# Designing a Helical Minibinder Against a Bacterial Toxin

A tryptophan lies on one of this bacterial toxin's helices, amid a stretch of phenylalanines and leucines bordered by acidic side chains. That surface is the site for an 89-residue minibinder with three helices. Every structure and binding effect described here comes from computation, with nothing measured.

Target sequence: MNYRISNEAFNDLEKIWLYTFENWSLKQADHYFDLLINEIEYLSKNPESGKDYSKIRKGYCRSRVKSHFIFYKINLKDKEIEIIRILHQQMDISTRLDE

Starting binder: DKKKKKEKKRRKKYKYNFAKSFLKILIDKIEKNDGSPKITEDLIEKFRAAFKILRMTGDEDNKEEREEVKEFANKFQSIVKEKKKKKKQ

Backbone model:
């Protein structure tokens, strides 16, 4: 199955990379980015492996990488997953998913 | 093999765009910062590291990206030269 990163999720990735680079190092920013993309690629091949998040947001699935949640939807018709947001576990998830 | 190569190219494109965005932010901060030399040195070090990523992830077959790299290289040289001039004063 293919994957697509929404504009909002791309902005999330950029902010995570910049934050990690600014507060830690380039090496750690690249490493963490690779971990996030590795999980997205894994989810595209194993879309049911994430946690069902439907009770909180209908149609959503969630996966965790370190301190971040990857929120995605499965589009069976187009045989792709869409990465909706990538949010730190301490964020107000409900508010951020409405943006 | 082709799938892995395509995915690595996709990752490089993301990293290029991240580095470009960061370099624009750093330029703005450096140009607005007339204060502490330590803050300026920290910003210049971050610029150097982000510019290294831009060079490493740029597509040499993409004319627009080659020109962007040249523009940031020239900007970096200008920033470093201006900092050395102020330090001697």
């Amino acid at each position: 199955m293919n994957y697509r990163i929404s504009n909002e999720a791309f902005n999330d990735l950029e902010k995570i990379w910049l934050y990690t680079f600014e507060n830690w190092s380039l090496k750690q920013a690249d490493h963490y980015f690779d971990l996030l993309i590795n999980e997205i690629e894994y989810l595209s091949k194993n879309p049911e492996s994430g946690k069902d998040y439907s009770k909180i947001r209908k149609g959503y699935c969630r996966s965790r990488v370190k301190s971040h949640f990857i929120f995605y939807k499965i589009n069976l018709k187009d045989k792709e997953i869409e990465i909706i947001r990538i949010l730190h576990q301490q964020m107000d998830i409900s508010t951020r998913l409405d943006e | 093999d082709k799938k892995k190569k395509k995915e690595k190219k996709r990752r490089k494109k993301y990293k290029y765009n991240f580095a470009k965005s960061f370099l624009k932010i750093l330029i703005d901060k450096i140009e607005k910062n007339d204060g502490s030399p330590k803050i300026t040195e920290d910003l210049i070090e971050k610029f150097r590291a982000a510019f290294k990523i831009l060079r490493m992830t740029g597509d040499e077959d993409n004319k627009e990206e080659r020109e962007e790299v040249k523009e940031f290289a020239n900007k970096f040289q200008s920033i470093v030269k201006e900092k050395k001039k102020k330090k001697k004063q």

The starting binder lays its first helix along the site, with its second helix reaching target W17 and L26. Each step mutates the running best and is compared with it. Mutations always refer to the binder.

## The third helix and the middle of the first

Q: Step 1 combines Y16→F, F76→W and K83→H. Where is this variant predicted to stand relative to the running best in binding the target?

A: Ahead of it, and all three mutations carry forward. Position 16 is on the first helix and the other two are on the third. None holds a steady target contact before or after, so the contacts do not explain the gain, and no single mutation can claim it.

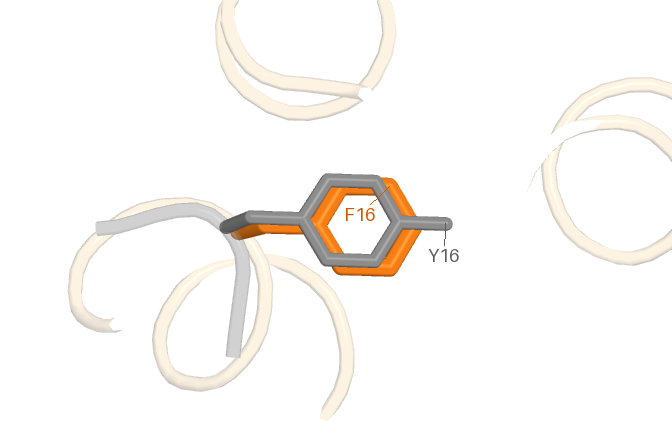
Y16→F, with the old side chain gray and the new one orange; target residues are blue in close-ups, but none is near enough to appear here. Here and below, any dashes link polar atoms that lie close in one sampled model; only those that persist from model to model count as bonds in the text.

Q: Step 2 makes N17→H. Is the variant predicted to bind more strongly than the running best, or more weakly?

A: More strongly, so H17 is kept. On the first helix, the asparagine only grazes target E14, whereas the histidine packs against target F10. Its flat ring plausibly makes a better partner for that aromatic side chain than a small amide does.

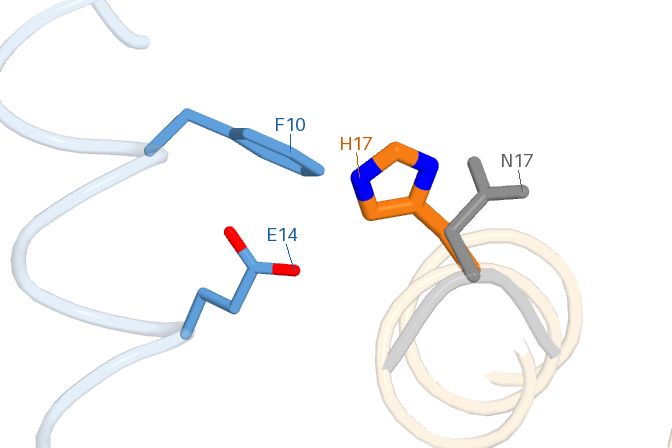
N17→H beside target F10 and E14.

Q: Briefly, for step 3: F18→E and predicted binding?

A: It impairs binding severely, and F18 stays. This phenylalanine sits mid-interface against target F10, L13, E14, W17 and F33. With glutamate there, the binder cannot be placed on the target with confidence. The likely cause is the loss of a ring that fits this largely nonpolar pocket, compounded by a negative charge near target E14.

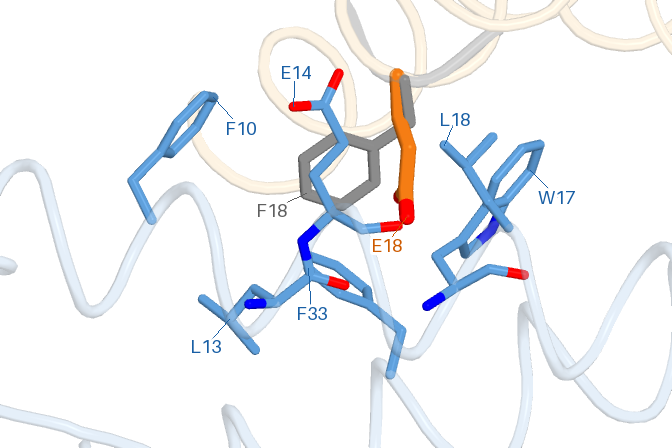
F18→E, laid onto the earlier design's pose, among target F10, L13, E14, W17, L18 and F33.

## The edge near target Y3 and E41

Q: In step 4, where does E7→W stand against the running best in predicted binding?

A: Level with it, and E7 remains. Early in the first helix, E7 hydrogen-bonds to target Y3 and lies against the like-charged target E41. Tryptophan removes that charge, hydrogen-bonds to target N2 and packs on Y3, E41 and K45. Meanwhile, binder R10 loses its hydrogen bond to target Y3, and binder K15 and A49 lose their packing on target D30 and F21, respectively. Gains and losses may cancel.

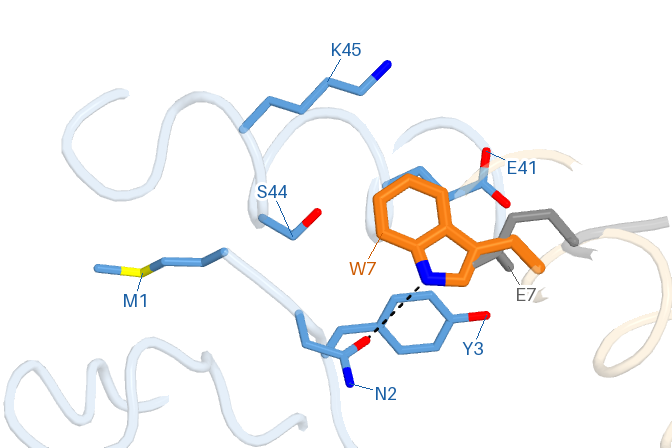
E7→W near target N2, Y3, E41 and K45.

Q: Step 5 tries E7→Y. Is this a stronger or a weaker binder in the prediction?

A: Neither; it comes out equivalent and is set aside. Tyrosine also trades the hydrogen bond to target Y3 for one to N2, and packs on Y3 and E41. Binder K3 gains a hydrogen bond to the backbone of target M1, while binder R10 loses its bond to Y3. This edge seems to accept a ring without rewarding it.

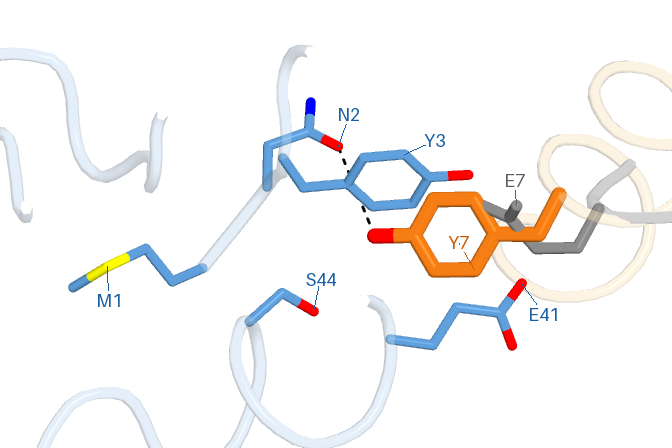
E7→Y near target M1, N2, Y3 and E41.

## The aromatic face and its rim

Q: Step 6 brings Y14→M, K15→R and F22→Y together. What is their computed effect on binding?

A: They improve it, and all three join the running best. Flexible, nonpolar M14 covers the same target residues as the tyrosine: I5, F10, F33 and I37. R15 still packs on target F33, but its salt bridge goes to target D30, where the lysine's went to D34.

Y22 keeps the ring contacts with target W17, L18 and F21 and adds a hydrogen bond to target E22, which also gains a salt bridge from binder K46. Better pairing with the acidic rim could explain the result, though the credit belongs to the group.

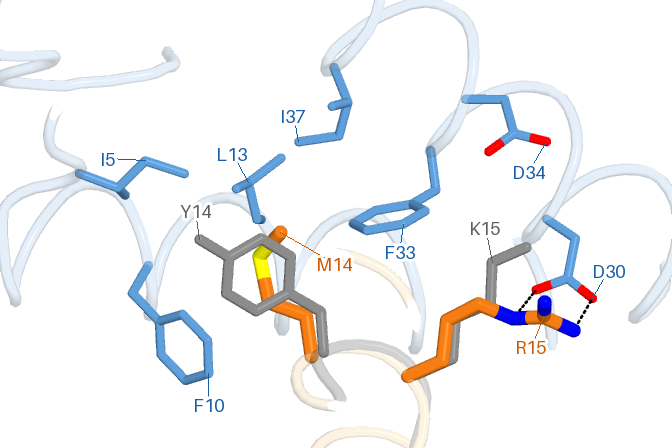
Y14→M and K15→R against target I5, F10, D30, F33, D34 and I37.

Q: How does the I53→S variant of step 7 compare with the running best in predicted binding?

A: It moves ahead, and S53 carries forward. This second-helix position packs on target L26 with either side chain, while binder M14 loses touch with target I37. The contacts give no clear reason for the gain, though it suggests that bulk is unnecessary here.

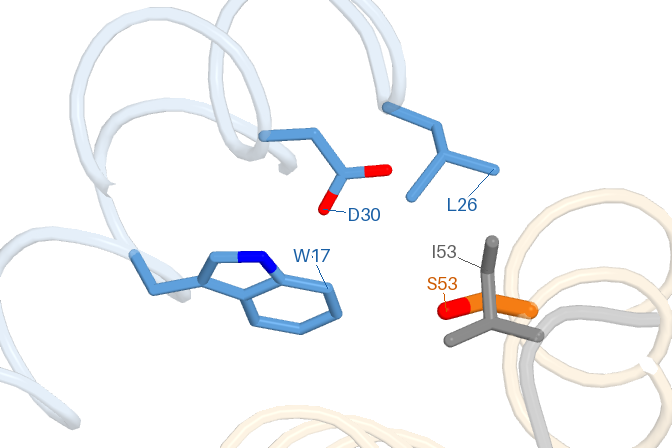
I53→S near target W17, L26 and D30.

Q: Step 8 makes D34→G in the binder. Is a stronger or a weaker binder expected?

A: Neither, so the aspartate stays. This loop position has no lasting contact with the target in either form, which fits the unchanged outcome.

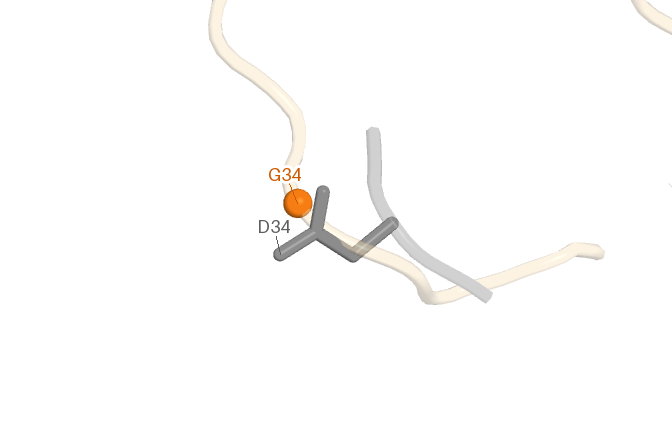
Binder D34→G, with no target residue close enough to be drawn.

Q: Briefly, for step 9: S21→A and predicted binding?

A: Essentially no effect, and S21 is retained. The first-helix serine hydrogen-bonds to target E14, which alanine merely brushes. Binder H17 picks up a hydrogen bond to that glutamate, perhaps making up for the missing hydroxyl.

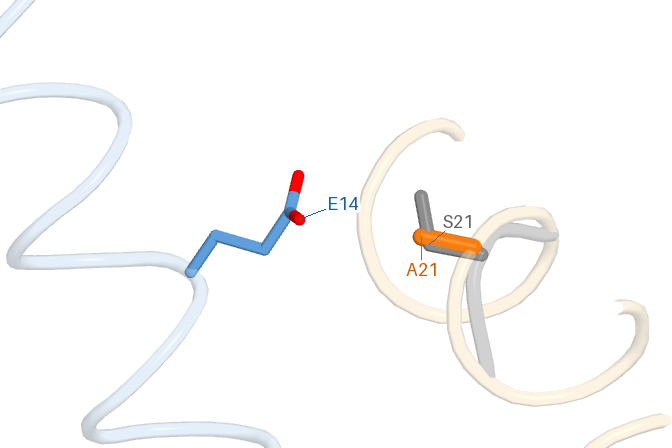
S21→A beside target E14.

Q: Step 10 joins S21→A with I25→K and A49→I. Where does the prediction place this variant?

A: Level with the running best, and none of the three is kept. A21 rests on target E14, which again bonds to binder H17. Position 25 goes from no steady contact to skimming target L18 and E22. On the second helix, I49 extends the alanine's contact with target F21 to L26, but binder K46 loses its salt bridge to target E22. The added packing brings no net gain in this combination.

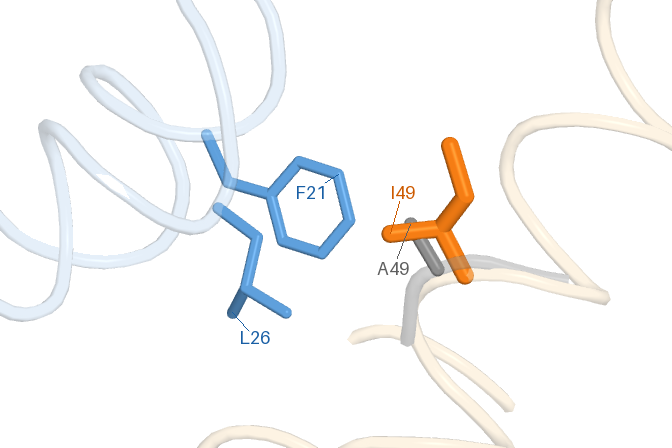
A49→I against target F21 and L26.

Q: With S53→G in step 11, is modelled binding stronger or weaker?

A: Neither, and S53 stays. Glycine hardly reaches target L26, where serine packs, and binder R15 gains packing on target D30. Since removing the side chain costs nothing apparent, this position's contact with L26 probably contributes little.

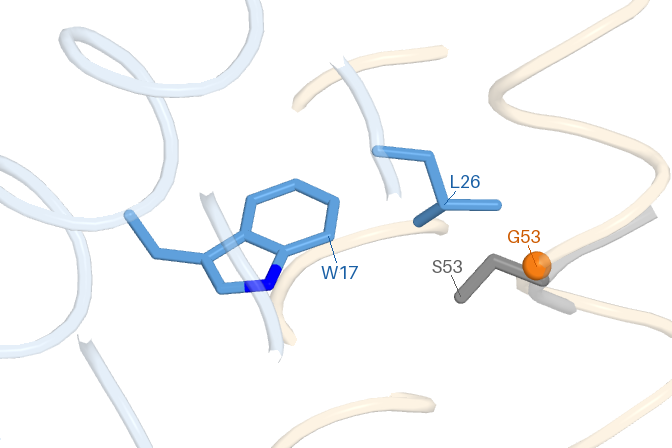
S53→G near target W17 and L26.

## Along the first helix

Q: Step 12 makes E7→R. What does this do to predicted binding?

A: Nothing appreciable, so E7 remains. Arginine still packs on target E41 and relieves the like-charge pairing there, but it loses the contacts with target Y3 and sits near the positive target K45. One repulsion appears to replace another.

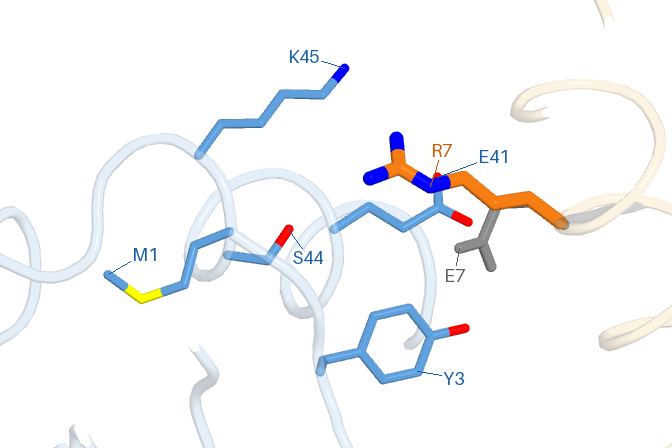
E7→R near target Y3, E41 and K45.

Q: Step 13 combines D1→N, E7→R and S21→A. Where does this variant stand in computed binding?

A: Level with the running best, which is unchanged. Position 1, at the binder's tip, has no steady contact either way. R7 now forms a salt bridge with target E41, but again leaves Y3 and lies near K45. A21 gives up the hydrogen bond to target E14 as binder H17 gains one, and binder K29 loses its salt bridge to target E22. The new charge pair may simply be offset.

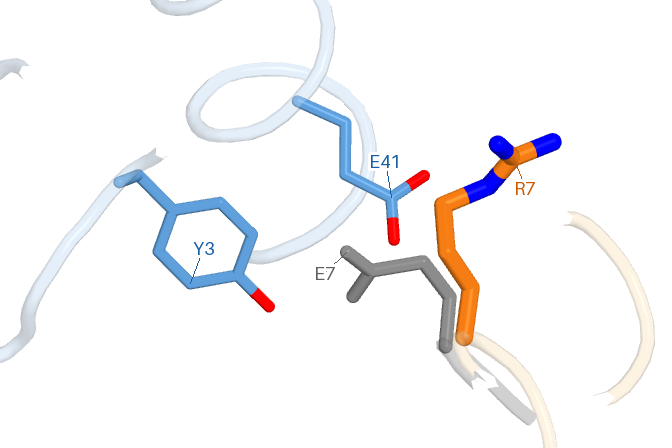
E7→R with target Y3 and E41.

Q: Step 14 introduces E7→Y, R10→Y and R15→Y. Is the predicted binder stronger or weaker?

A: Weaker, and the variant is dropped. Y7 hydrogen-bonds to target N2 and packs on Y3 and E41, while Y10 packs on target Y3 as the arginine does. Y15 keeps target F33 but replaces the D30 salt bridge with packing and hydrogen bonds to the D30 backbone and to D34. Binder M14 regains target I37, and binder H17 bonds to target E14.

Because E7→Y alone is neutral on an earlier design, suspicion falls on removing two arginines from beside an acidic surface. Their separate effects are unknown.

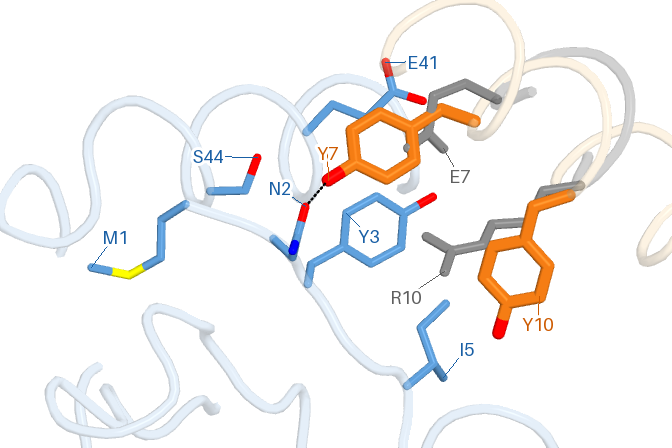
E7→Y and R10→Y near target N2, Y3, I5 and E41.

Q: Briefly, for step 15: R11→K, F18→I and K46→H together, and predicted binding?

A: They impair it greatly, and none is kept. No reliable bound arrangement emerges. In the running best, R11 packs on target F33 and I37, forms salt bridges with D34 and E41, and hydrogen-bonds to N38. F18 fills the central pocket, and K46 pairs with target E22 from the second helix.

Lysine offers fewer hydrogen-bonding options than arginine, isoleucine lacks a ring, and histidine is usually uncharged. Step 3 makes the loss of F18 a plausible cause, but any of the three could contribute.

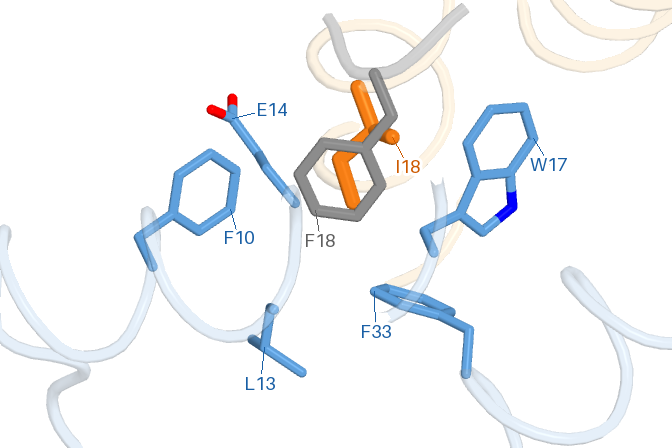
F18→I among target F10, L13, E14, W17 and F33.

Q: In step 16, how does Y22→N compare with the running best in predicted binding?

A: It falls behind, so Y22 stays. Asparagine still touches target W17, L18 and F21, but loses both the packing and the hydrogen bond with target E22. Binder A50 also leaves target F21. New contacts from binder M14, H17 and K46 to target I37, E14 and F21, respectively, do not make up the difference. The short amide probably covers this nonpolar patch less well than a ring.

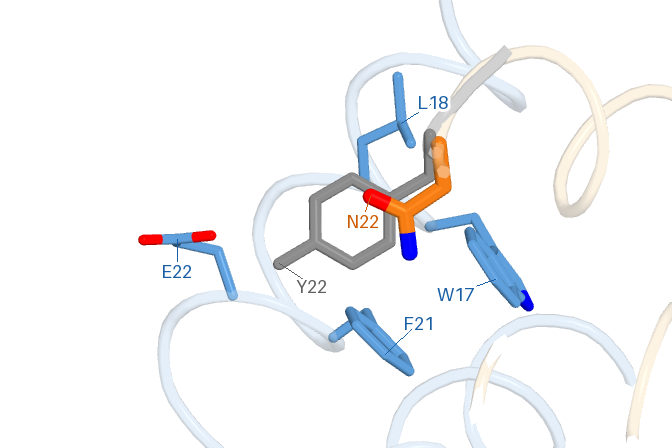
Y22→N against target W17, L18, F21 and E22.

Q: Step 17 makes K2→L. Is binding expected to be stronger or weaker?

A: Neither, and K2 remains. At the start of the first helix, neither side chain holds a steady target contact, so exchanging charge for nonpolar bulk seems to matter little.

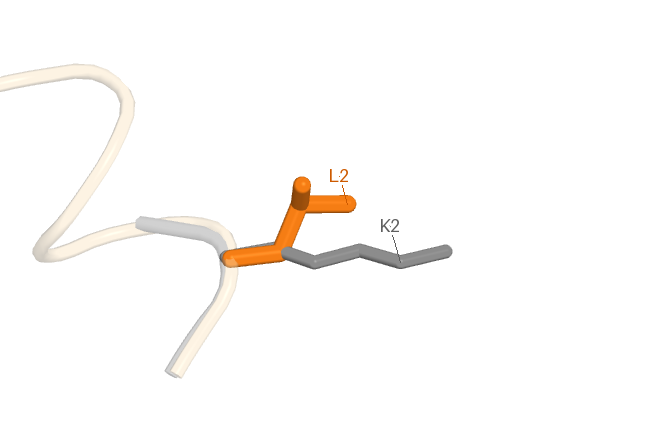
K2→L, with no target residue close enough to be drawn.

## The whole interface

The overall best is the design from step 7, carrying Y14→M, K15→R, Y16→F, N17→H, F22→Y, I53→S, F76→W and K83→H. It is predicted to bind far better than the starting design, with a confidently modelled interface.

Final binder: DKKKKKEKKRRKKMRFHFAKSYLKILIDKIEKNDGSPKITEDLIEKFRAAFKSLRMTGDEDNKEEREEVKEFANKWQSIVKEHKKKKKQ

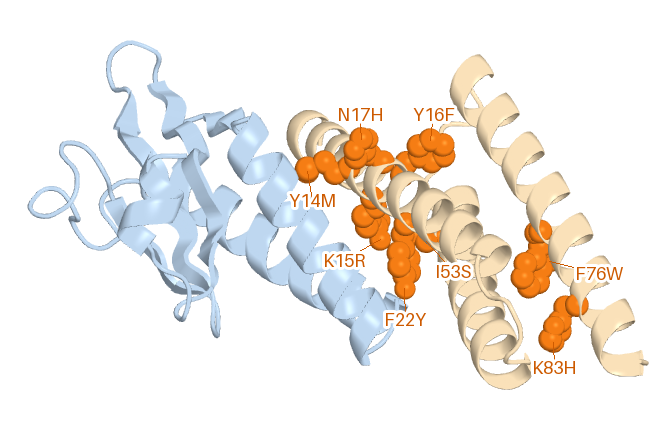
The final complex, with the target pale blue, the binder pale orange and the side chains that differ from the start shown as orange spheres.

The predictions favor a helix that lays nonpolar side chains along the target's aromatic face. Binder F18 belongs in the pocket formed by target F10, L13, W17 and F33. A ring at binder position 22 covers target W17, L18 and F21, with tyrosine also reaching E22. Histidine is preferred to asparagine at binder position 17, beside target F10, and methionine is accommodated at 14, against target I5, F10 and F33.

Around that core, the favored design meets acids with positive charges: binder R11 pairs with target D34 and E41, R15 with D30, and K29 and K46 with E22. These pairings are not tested one at a time. A small residue suffices at binder position 53, while the substitutions tried at 7 and 21 offer no advantage.

The predictions argue against putting an acid in the central pocket or shrinking the ring at 22 to an amide. They also discourage the combinations that replace R10 and R15 with tyrosines or alter R11, F18 and K46 together.